Q: The target is an ATPase AAA-type core domain-containing protein from Gammaproteobacteria.

Target sequence: MRDKKNNQVLSSLDDLRLEFVSALIGCLRTESKKERWLEAIEKLSCDQNFSNMGLSILNTRYISLKDNTIDAQVDSDEFRDLFYQDIQKYLSRMSSGHAIVLFTVTRLVDTVGEKSLVLLDEPEGHLHPPLLAAFLRTLSDLLYAKNGVAIIATHSPVVLQEVPKSCVWKVIRSREAITVKRPDIETFGENLGVLTREVFSLEVESSGYHSLLAKSVESGLSYEDILTQYGSQIGLEGRTVLKAMVLNRDSGKTQ

Starting minibinder: MSFGIYIFNLDDDDDDDEDDIEEIVEYLKESPKESSESIRLLAALAEALMNGDLDPDKIAEKIKKVVPDDDDDDTLILVVLNYPN

Predicted starting complex, target first:
């Protein structure tokens, strides 16, 4: 556990890395934990940048150091420090997002017999969508094994795509009123465009590129005319949204 | 350095589970510049889980107590992964 009183004055990054190394040793010295850890790393490797770090090498380095260490000293602080120095080059190459994911997964695997509460505050701020999705899938599997709980605060439709609507609450603030309700649609595996509208129905309609397209649609232009207006520089999702807006407008017309 | 992810292990002793959750909630509420709206919502939902009370109206009441009144319209998503065995 972190020392709450003094770590923020000392090198807190080194403290986090040493805490990670201790958890990693715990994972790698127990065969069942090692299998869970390697499996989690493989699941996270759906993200190519995470895969390129080749983190399964950490087990190879552990075995190499353990084989060159007297059994009485394998659980010592000296062994931990040597292992940290041996793997430091792999840790120093990580983005903050990759480190967060690795440290979190490693900690959860090391404590597999302990119930955990995990709180995530807008994790999309550090995790790009492919890694975020892989992380949430891996986290969900680990929490199932731990009888654990996670609470995630997010604005990202990517998070919704990974969970059923029974896991989701929308907190809607409108004109000083606060409403808490389930999504109106199922979310697991749903199209991101649909989920974006489910999350941001008020904000999307009033801002961003949706607002620009909506104004063009309200002017009465055809889909083709609007596309030409933008020099055909609208992506596939935007074209889908635009087509839906035009169709909705035209379905209300008397012709 | 938390990176907006907090992990709490709740298996120390069964007789102190309420104290662990209350400490977590108070830790989250005491972070003045980290006490964003989302952190306060996380704390409110953690309290609701302690009581086993997931009624949307009661959750909304708890959220109203921690969210400033002067914010614009917005939507935030709370996701709860709860896997009892």
């Amino acid at each position: 556990m972190r020392d709450k009183k003094n770590n923020q004055v000392l090198s807190s990054l080194d403290d986090l890395r040493l805490e990670f190394v201790s958890a990693l040793i715990g994972c790698l010295r127990t065969e069942s934990k090692k299998e869970r850890w390697l499996e989690a790393i493989e699941k996270l490797s759906c993200d190519q940048n995470f895969s390129n770090m080749g983190l399964s090498i950490l087990n190879t380095r552990y075995i190499s150091l353990k084989d060159n260490t007297i059994d009485a000293q394998v659980d010592s602080d000296e062994f931990r420090d040597l292992f940290y120095q041996d793997i430091q080059k792999y840790l120093s190459r990580m983005s903050s997002g990759h480190a967060i994911v690795l440290f979190t997964v490693t900690r959860l695997v090391d404590t597999v017999g302990e119930k955990s509460l995990v709180l995530l505050d807008e994790p999309e701020g550090h995790l790009h969508p492919p890694l975020l999705a892989a992380f949430l899938r891996t986290l969900s599997d680990l929490l199932y094994a731990k009888n654990g709980v996670a609470i995630i605060a997010t604005h990202s439709p990517v998070v919704l795509q990974e969970v059923p609507k029974s896991c989701v609450w929308k907190v809607i603030r409108s004109r000083e009123a606060i409403t808490v309700k389930r999504p109106d649609i199922e979310t697991f595996g749903e199209n991101l465009g649909v989920l974006t509208r489910e999350v941001f129905s008020l904000e999307v309609e009033s801002s961003g590129y949706h607002s620009l397209l909506a104004k063009s649609v309200e002017s009465g232009l055809s889909y083709e005319d609007i596309l030409t207006q933008y020099g055909s520089q609208i992506g596939l999702e935007g074209r889908t949204v635009l087509k839906a807006m035009v169709l909705n407008r035209d379905s209300g017309k008397t012709q | 350095m938390s990176f907006g992810i907090y992990i709490f292990n709740l298996d120390d002793d069964d007789d102190d589970d309420e104290d662990d959750i209350e400490e977590i909630v108070e830790y989250l509420k005491e972070s003045p510049k980290e006490s964003s709206e989302s952190i306060r919502l996380l704390a409110a939902l953690a309290e609701a889980l302690m009581n086993g009370d997931l009624d949307p109206d009661k959750i909304a009441e708890k959220i109203k107590k921690v969210v400033p009144d002067d914010d614009d319209d917005d939507t935030l998503i709370l996701v709860v992964l709860n896997y009892p065995n």

A: All structures and binding effects here are predictions; none of these binders has been made or tested.

Q: Which binds more strongly, the starting binder or one carrying D71M and L76F?

A: Neither; they are predicted to be equivalent, so the start remains the working design. Loop residue M71 gains contact with target R173. On the binder's second strand, F76 trades target A153 and T154 for E122, keeping its backbone hydrogen bond to target V171.

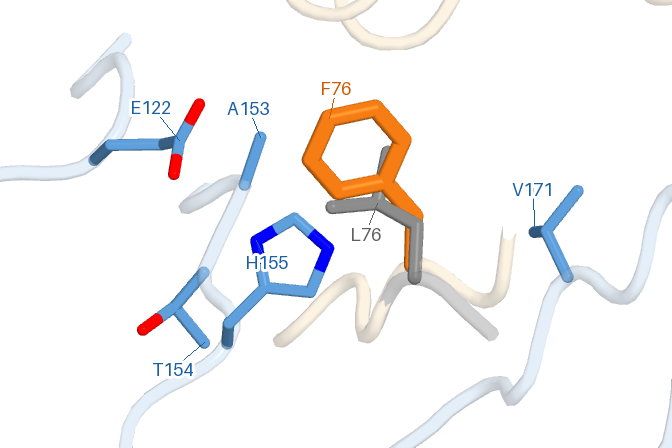
L76F beside target E122, A153, T154 and H155, with the old side chain gray, the new one orange and target residues blue. Throughout, dashed lines are the polar contacts of just the one model drawn; the discussion ignores those that don't recur across predictions.

Q: Do S2F and S36A enhance binding?

A: No, predicted binding is unaltered, and neither is kept. Both sit in loops: F2 only grazes target S11 and H126, while A36 gives up a marginal contact with target D121.

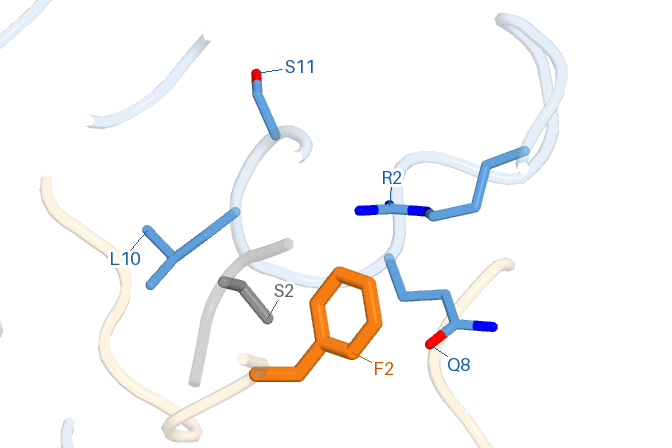
S2F near target R2, Q8, L10 and S11, with the old binder overlaid on the new pose.

Q: Do Y6I and D11P disrupt association?

A: No, modelled association is unaffected, and the working design stands. On the first strand, I6 keeps the backbone bond to target L119 but rests against target N7 instead. Loop position 11 has no stable contact either way.

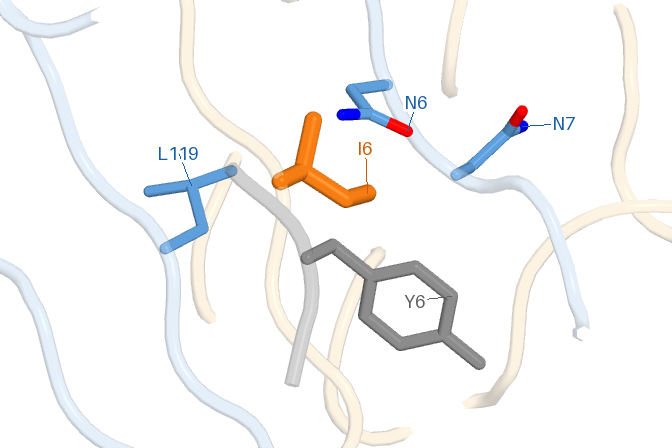
Y6I with target N6, N7 and L119.

Q: How would N9T and V80I change engagement?

A: They leave predicted engagement unchanged and are set aside. Loop residue T9 replaces a hydrogen bond to target S116 with glancing contacts. On the second strand, I80 keeps its backbone bond to target C167 and reaches target W169.

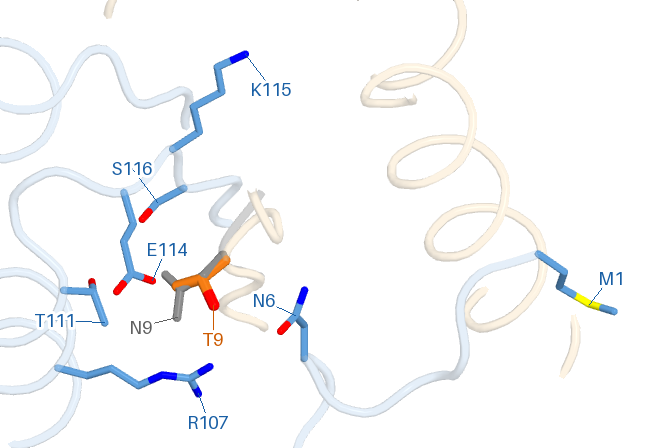
N9T among target T111, E114, K115 and S116.

Q: How does M50F rank against the working design?

A: The variant is predicted to bind more strongly and becomes the working design. M50, on the second helix, has no lasting target contact, whereas F50 meets target V149. The rigid ring probably covers this hydrophobic spot better than flexible methionine.

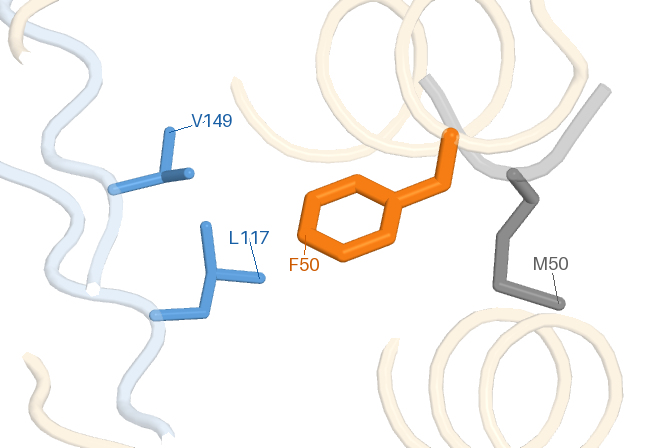
M50F with target L117 and V149.

Q: Do I7L and I77W enhance binding?

A: Yes, predicted binding improves, and both carry forward. L7 keeps its neighbors and adds a backbone bond to target S11. On the second strand, W77 retains isoleucine's contacts and extends to target V168, P183 and E198. The large indole plausibly fills spare room, though this trial cannot separate the changes.

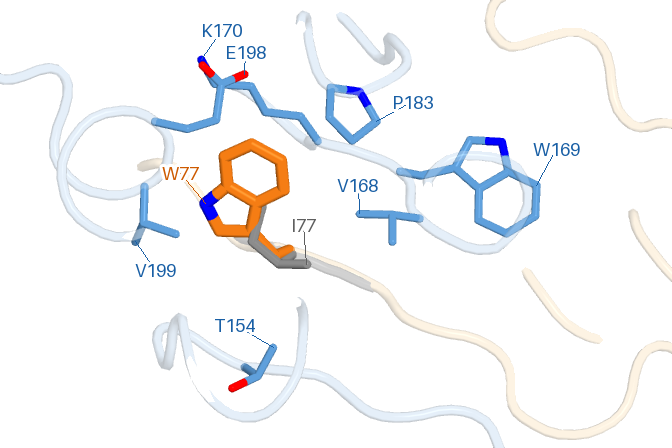
I77W among target T154, V168, K170, P183, E198 and V199.

Q: Does D11V disrupt association?

A: No, computed association is unaffected, and D11 stays. The aspartate only brushes target K115, and valine finds no steady partner. Binder D14 loses its salt bridge to target K115 at no apparent cost.

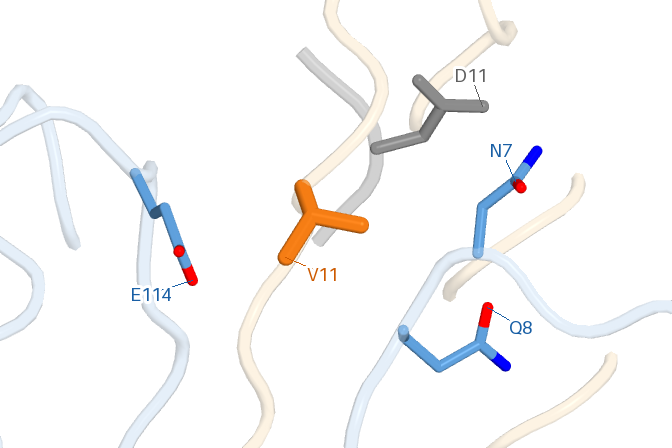
D11V near target N7, Q8 and E114, with the old binder overlaid on the new pose.

Q: What do L28H and L81N do to engagement?

A: They greatly weaken predicted engagement and are dropped. H28, on the first helix, loses a faint contact with target L119. On the second strand, L81 nestles against target L139, A150 and I152; N81 keeps the backbone pairing but turns to hydrogen-bond with target S140. That bond may poorly repay the lost hydrophobic packing, although H28 could contribute.

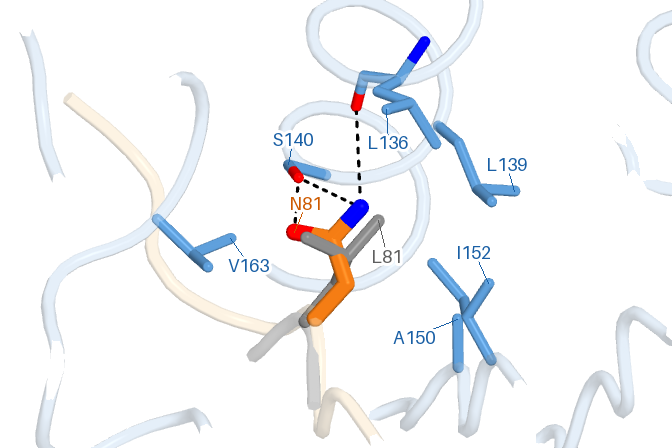
L81N with target L139, S140, A150 and I152.

Q: Which binds more strongly, the working design or its L45D, L78I variant?

A: The working design, by a wide predicted margin, so it stays. On the second helix, D45 loses target W169 and puts a charge beside target I151. On the second strand, I78 loses target V171. Burying a carboxylate and loosening the strand's fit could both be costly.

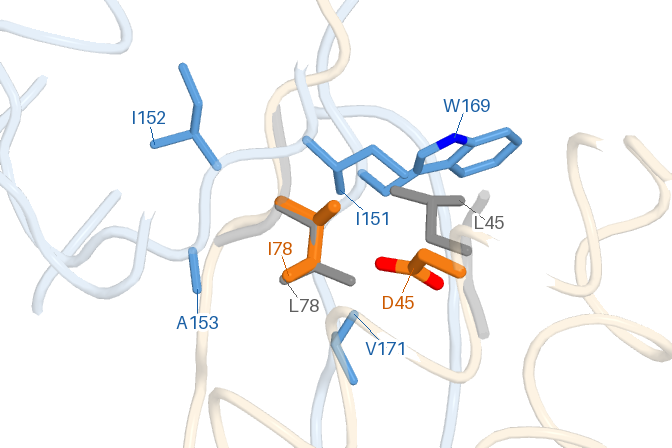
L78I and L45D with target I151, A153, W169 and V171.

Q: Do D20M and Y83P enhance binding?

A: Yes, they enhance modelled binding, and both are kept. M20, on the first helix, now just reaches target V9. Loop residue P83 stays against target C167 but loses tyrosine's packing and hydrogen bond with target S166. These contacts do not explain the gain.

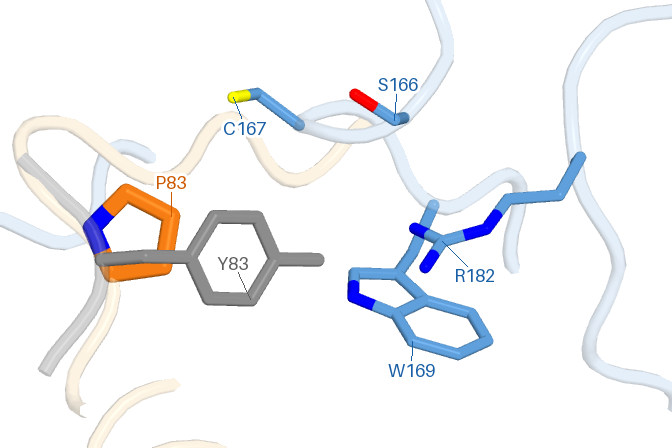
Y83P with target S166, C167, W169 and R182.

Q: Do F3I and Y6K disrupt association?

A: No, they are predicted to promote it, and both join the working design. Loop residue I3 keeps target I100 and P123 and exchanges target H126 for T104 and F135. K6 leaves target L10 and lies along target L119, with its backbone bond intact. A compact branched residue may suit the largely nonpolar patch around position 3, but neither change is tested alone.

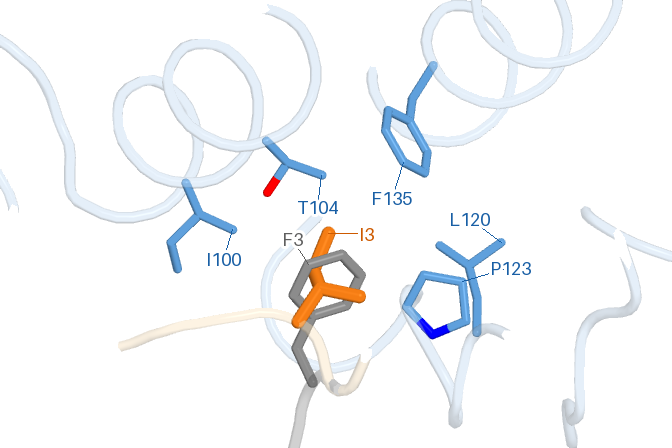
F3I among target I100, T104, P123 and F135, with the old binder overlaid on the new pose.

Q: How would A43R change engagement?

A: It sharply weakens predicted engagement, so alanine stays. A43, on the second helix, lightly touches target L119, while arginine finds no stable target partner, and binder K6 and M20 lose contacts. A long charged side chain may not fit here without displacing its neighbors.

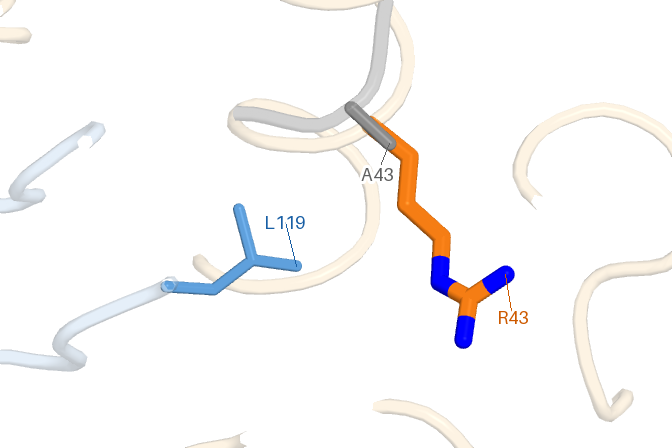
A43R beside target L119.

Q: How does the K6W, L42W variant rank against the working design?

A: The working design is expected to bind far more strongly and is retained. W6 adds contact with target D121. On the second helix, W42 swaps target I151 and I152 for L120 and D121, and binder I3 loses much of its packing. The added bulk at either site may distort the fit.

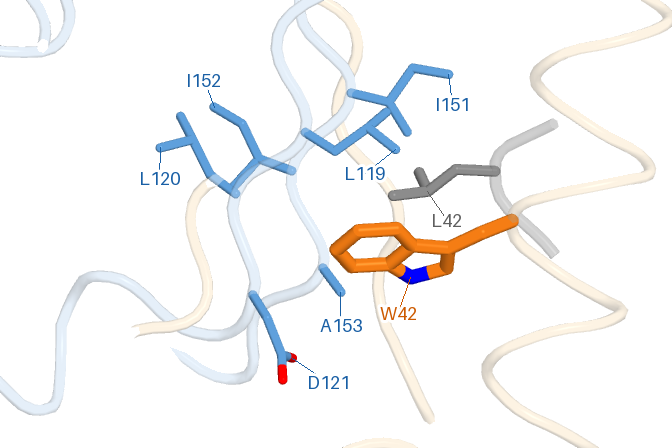
L42W with target L119, L120, D121, I151, I152 and A153.

Q: Do V67T and L76R enhance binding?

A: No, computed binding is about the same, and neither is adopted. Loop residue T67 turns a slight contact with target R173 into a hydrogen bond. R76 loses packing against target A153 but holds the backbone bond to target V171. As with F76 earlier, the backbone seems to matter more than the side chain.

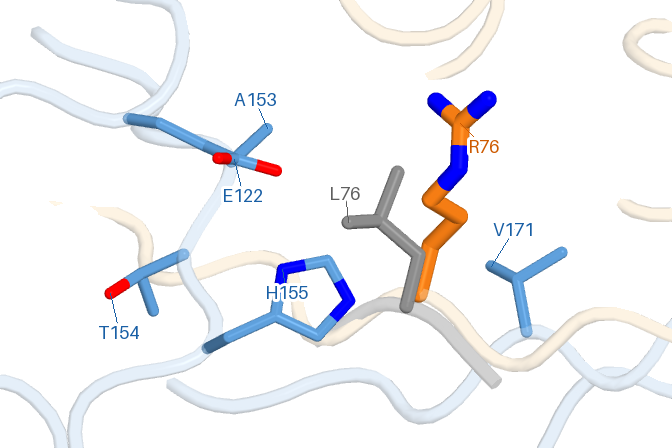
L76R with target E122, A153, H155 and V171.

Q: Do L49F and L78F disrupt association?

A: Yes, predicted association is severely disrupted, and both are discarded. On the second helix, F49 presses against target I151 and W169, which leucine only skims. F78 keeps leucine's partners, target A153 and V171. These contacts do not explain the loss, though the rings may crowd each other.

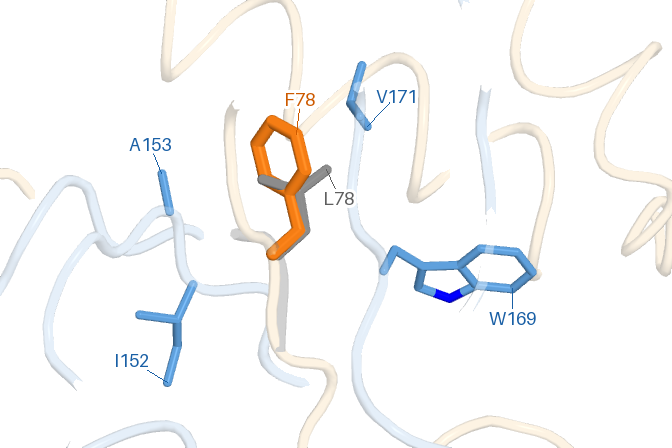
L78F with target I152, A153, W169 and V171.

Q: What does I39L do to engagement?

A: It leaves modelled engagement unchanged, so I39 remains. Either side chain reaches from the second helix to target L119 and D121, suggesting that branching matters little here.

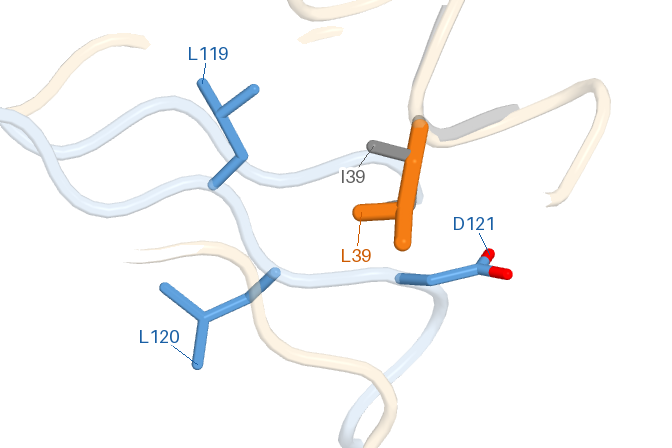
I39L with target L119, L120 and D121.

Q: Which binds more strongly, F8M or the working design?

A: The working design is predicted to be much stronger, so F8 stays. From the first strand, its ring spans target L117 and L119. Methionine keeps the packing and backbone bond with L117 but loses L119, and binder I3 slips from target P123 and F135. The broad ring probably helps seat this whole segment.

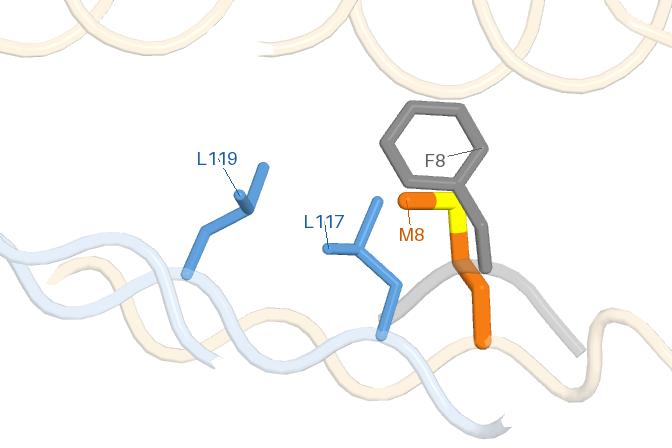
F8M with target L117 and L119.

Q: Do L42F and V80I enhance binding?

A: No, they greatly reduce predicted binding and are not kept. F42 adds target L120 and D121, but I80 loses target I151, and binder I3 again sheds contacts. V80I is tolerated in an earlier pairing and L42W also features in a steep loss, so bulk at position 42 is the likelier cause, though unproven.

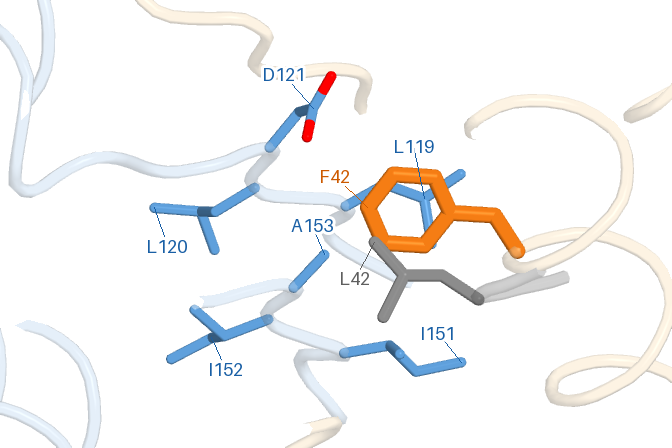
L42F with target L119, L120, D121, I151, I152 and A153.

Q: Which design is best overall?

A: The one carrying F3I, Y6K, I7L, D20M, M50F, I77W and Y83P. It is predicted to bind far better than the start, with a confidently modelled interface.

Its sequence: MSIGIKLFNLDDDDDDDEDMIEEIVEYLKESPKESSESIRLLAALAEALFNGDLDPDKIAEKIKKVVPDDDDDDTLWLVVLNPPN

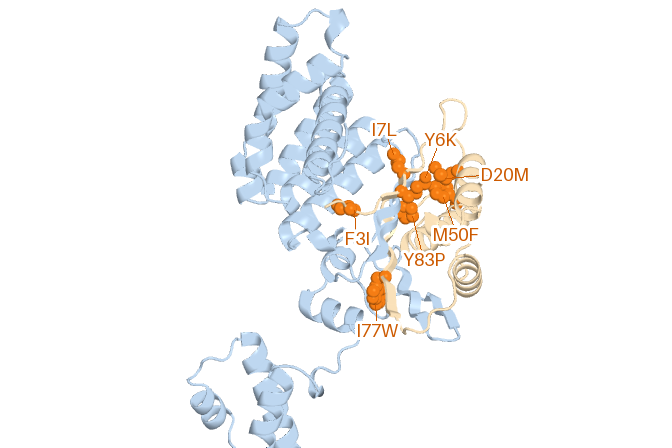
The final complex, with the target pale blue, the binder pale orange and side chains that differ from the start as orange spheres.

Q: What does this target want from a binder?

A: The predictions favor backbone pairing backed by well-fitted hydrophobic side chains. Binder residues 4 to 8 pair with target L117 to D121, while binder residues 74 to 81 run between target A150 to T154 and C167 to R173.

The clearest single-change evidence supports phenylalanine at binder position 8, over target L117 and L119, and at binder position 50, against target V149. Paired changes suggest that the binder also benefits from tryptophan at 77, a compact hydrophobe at 3, and leucines at 42, 45, 78 and 81. Its positions 11, 39 and 76 tolerate the substitutions tried.

The predictions disfavor arginine in place of the binder's small A43 and, less certainly, polar residues at 45 and 81 or aromatic rings at 42, 49 and 78. Extra contacts appear to help only where there is room for them.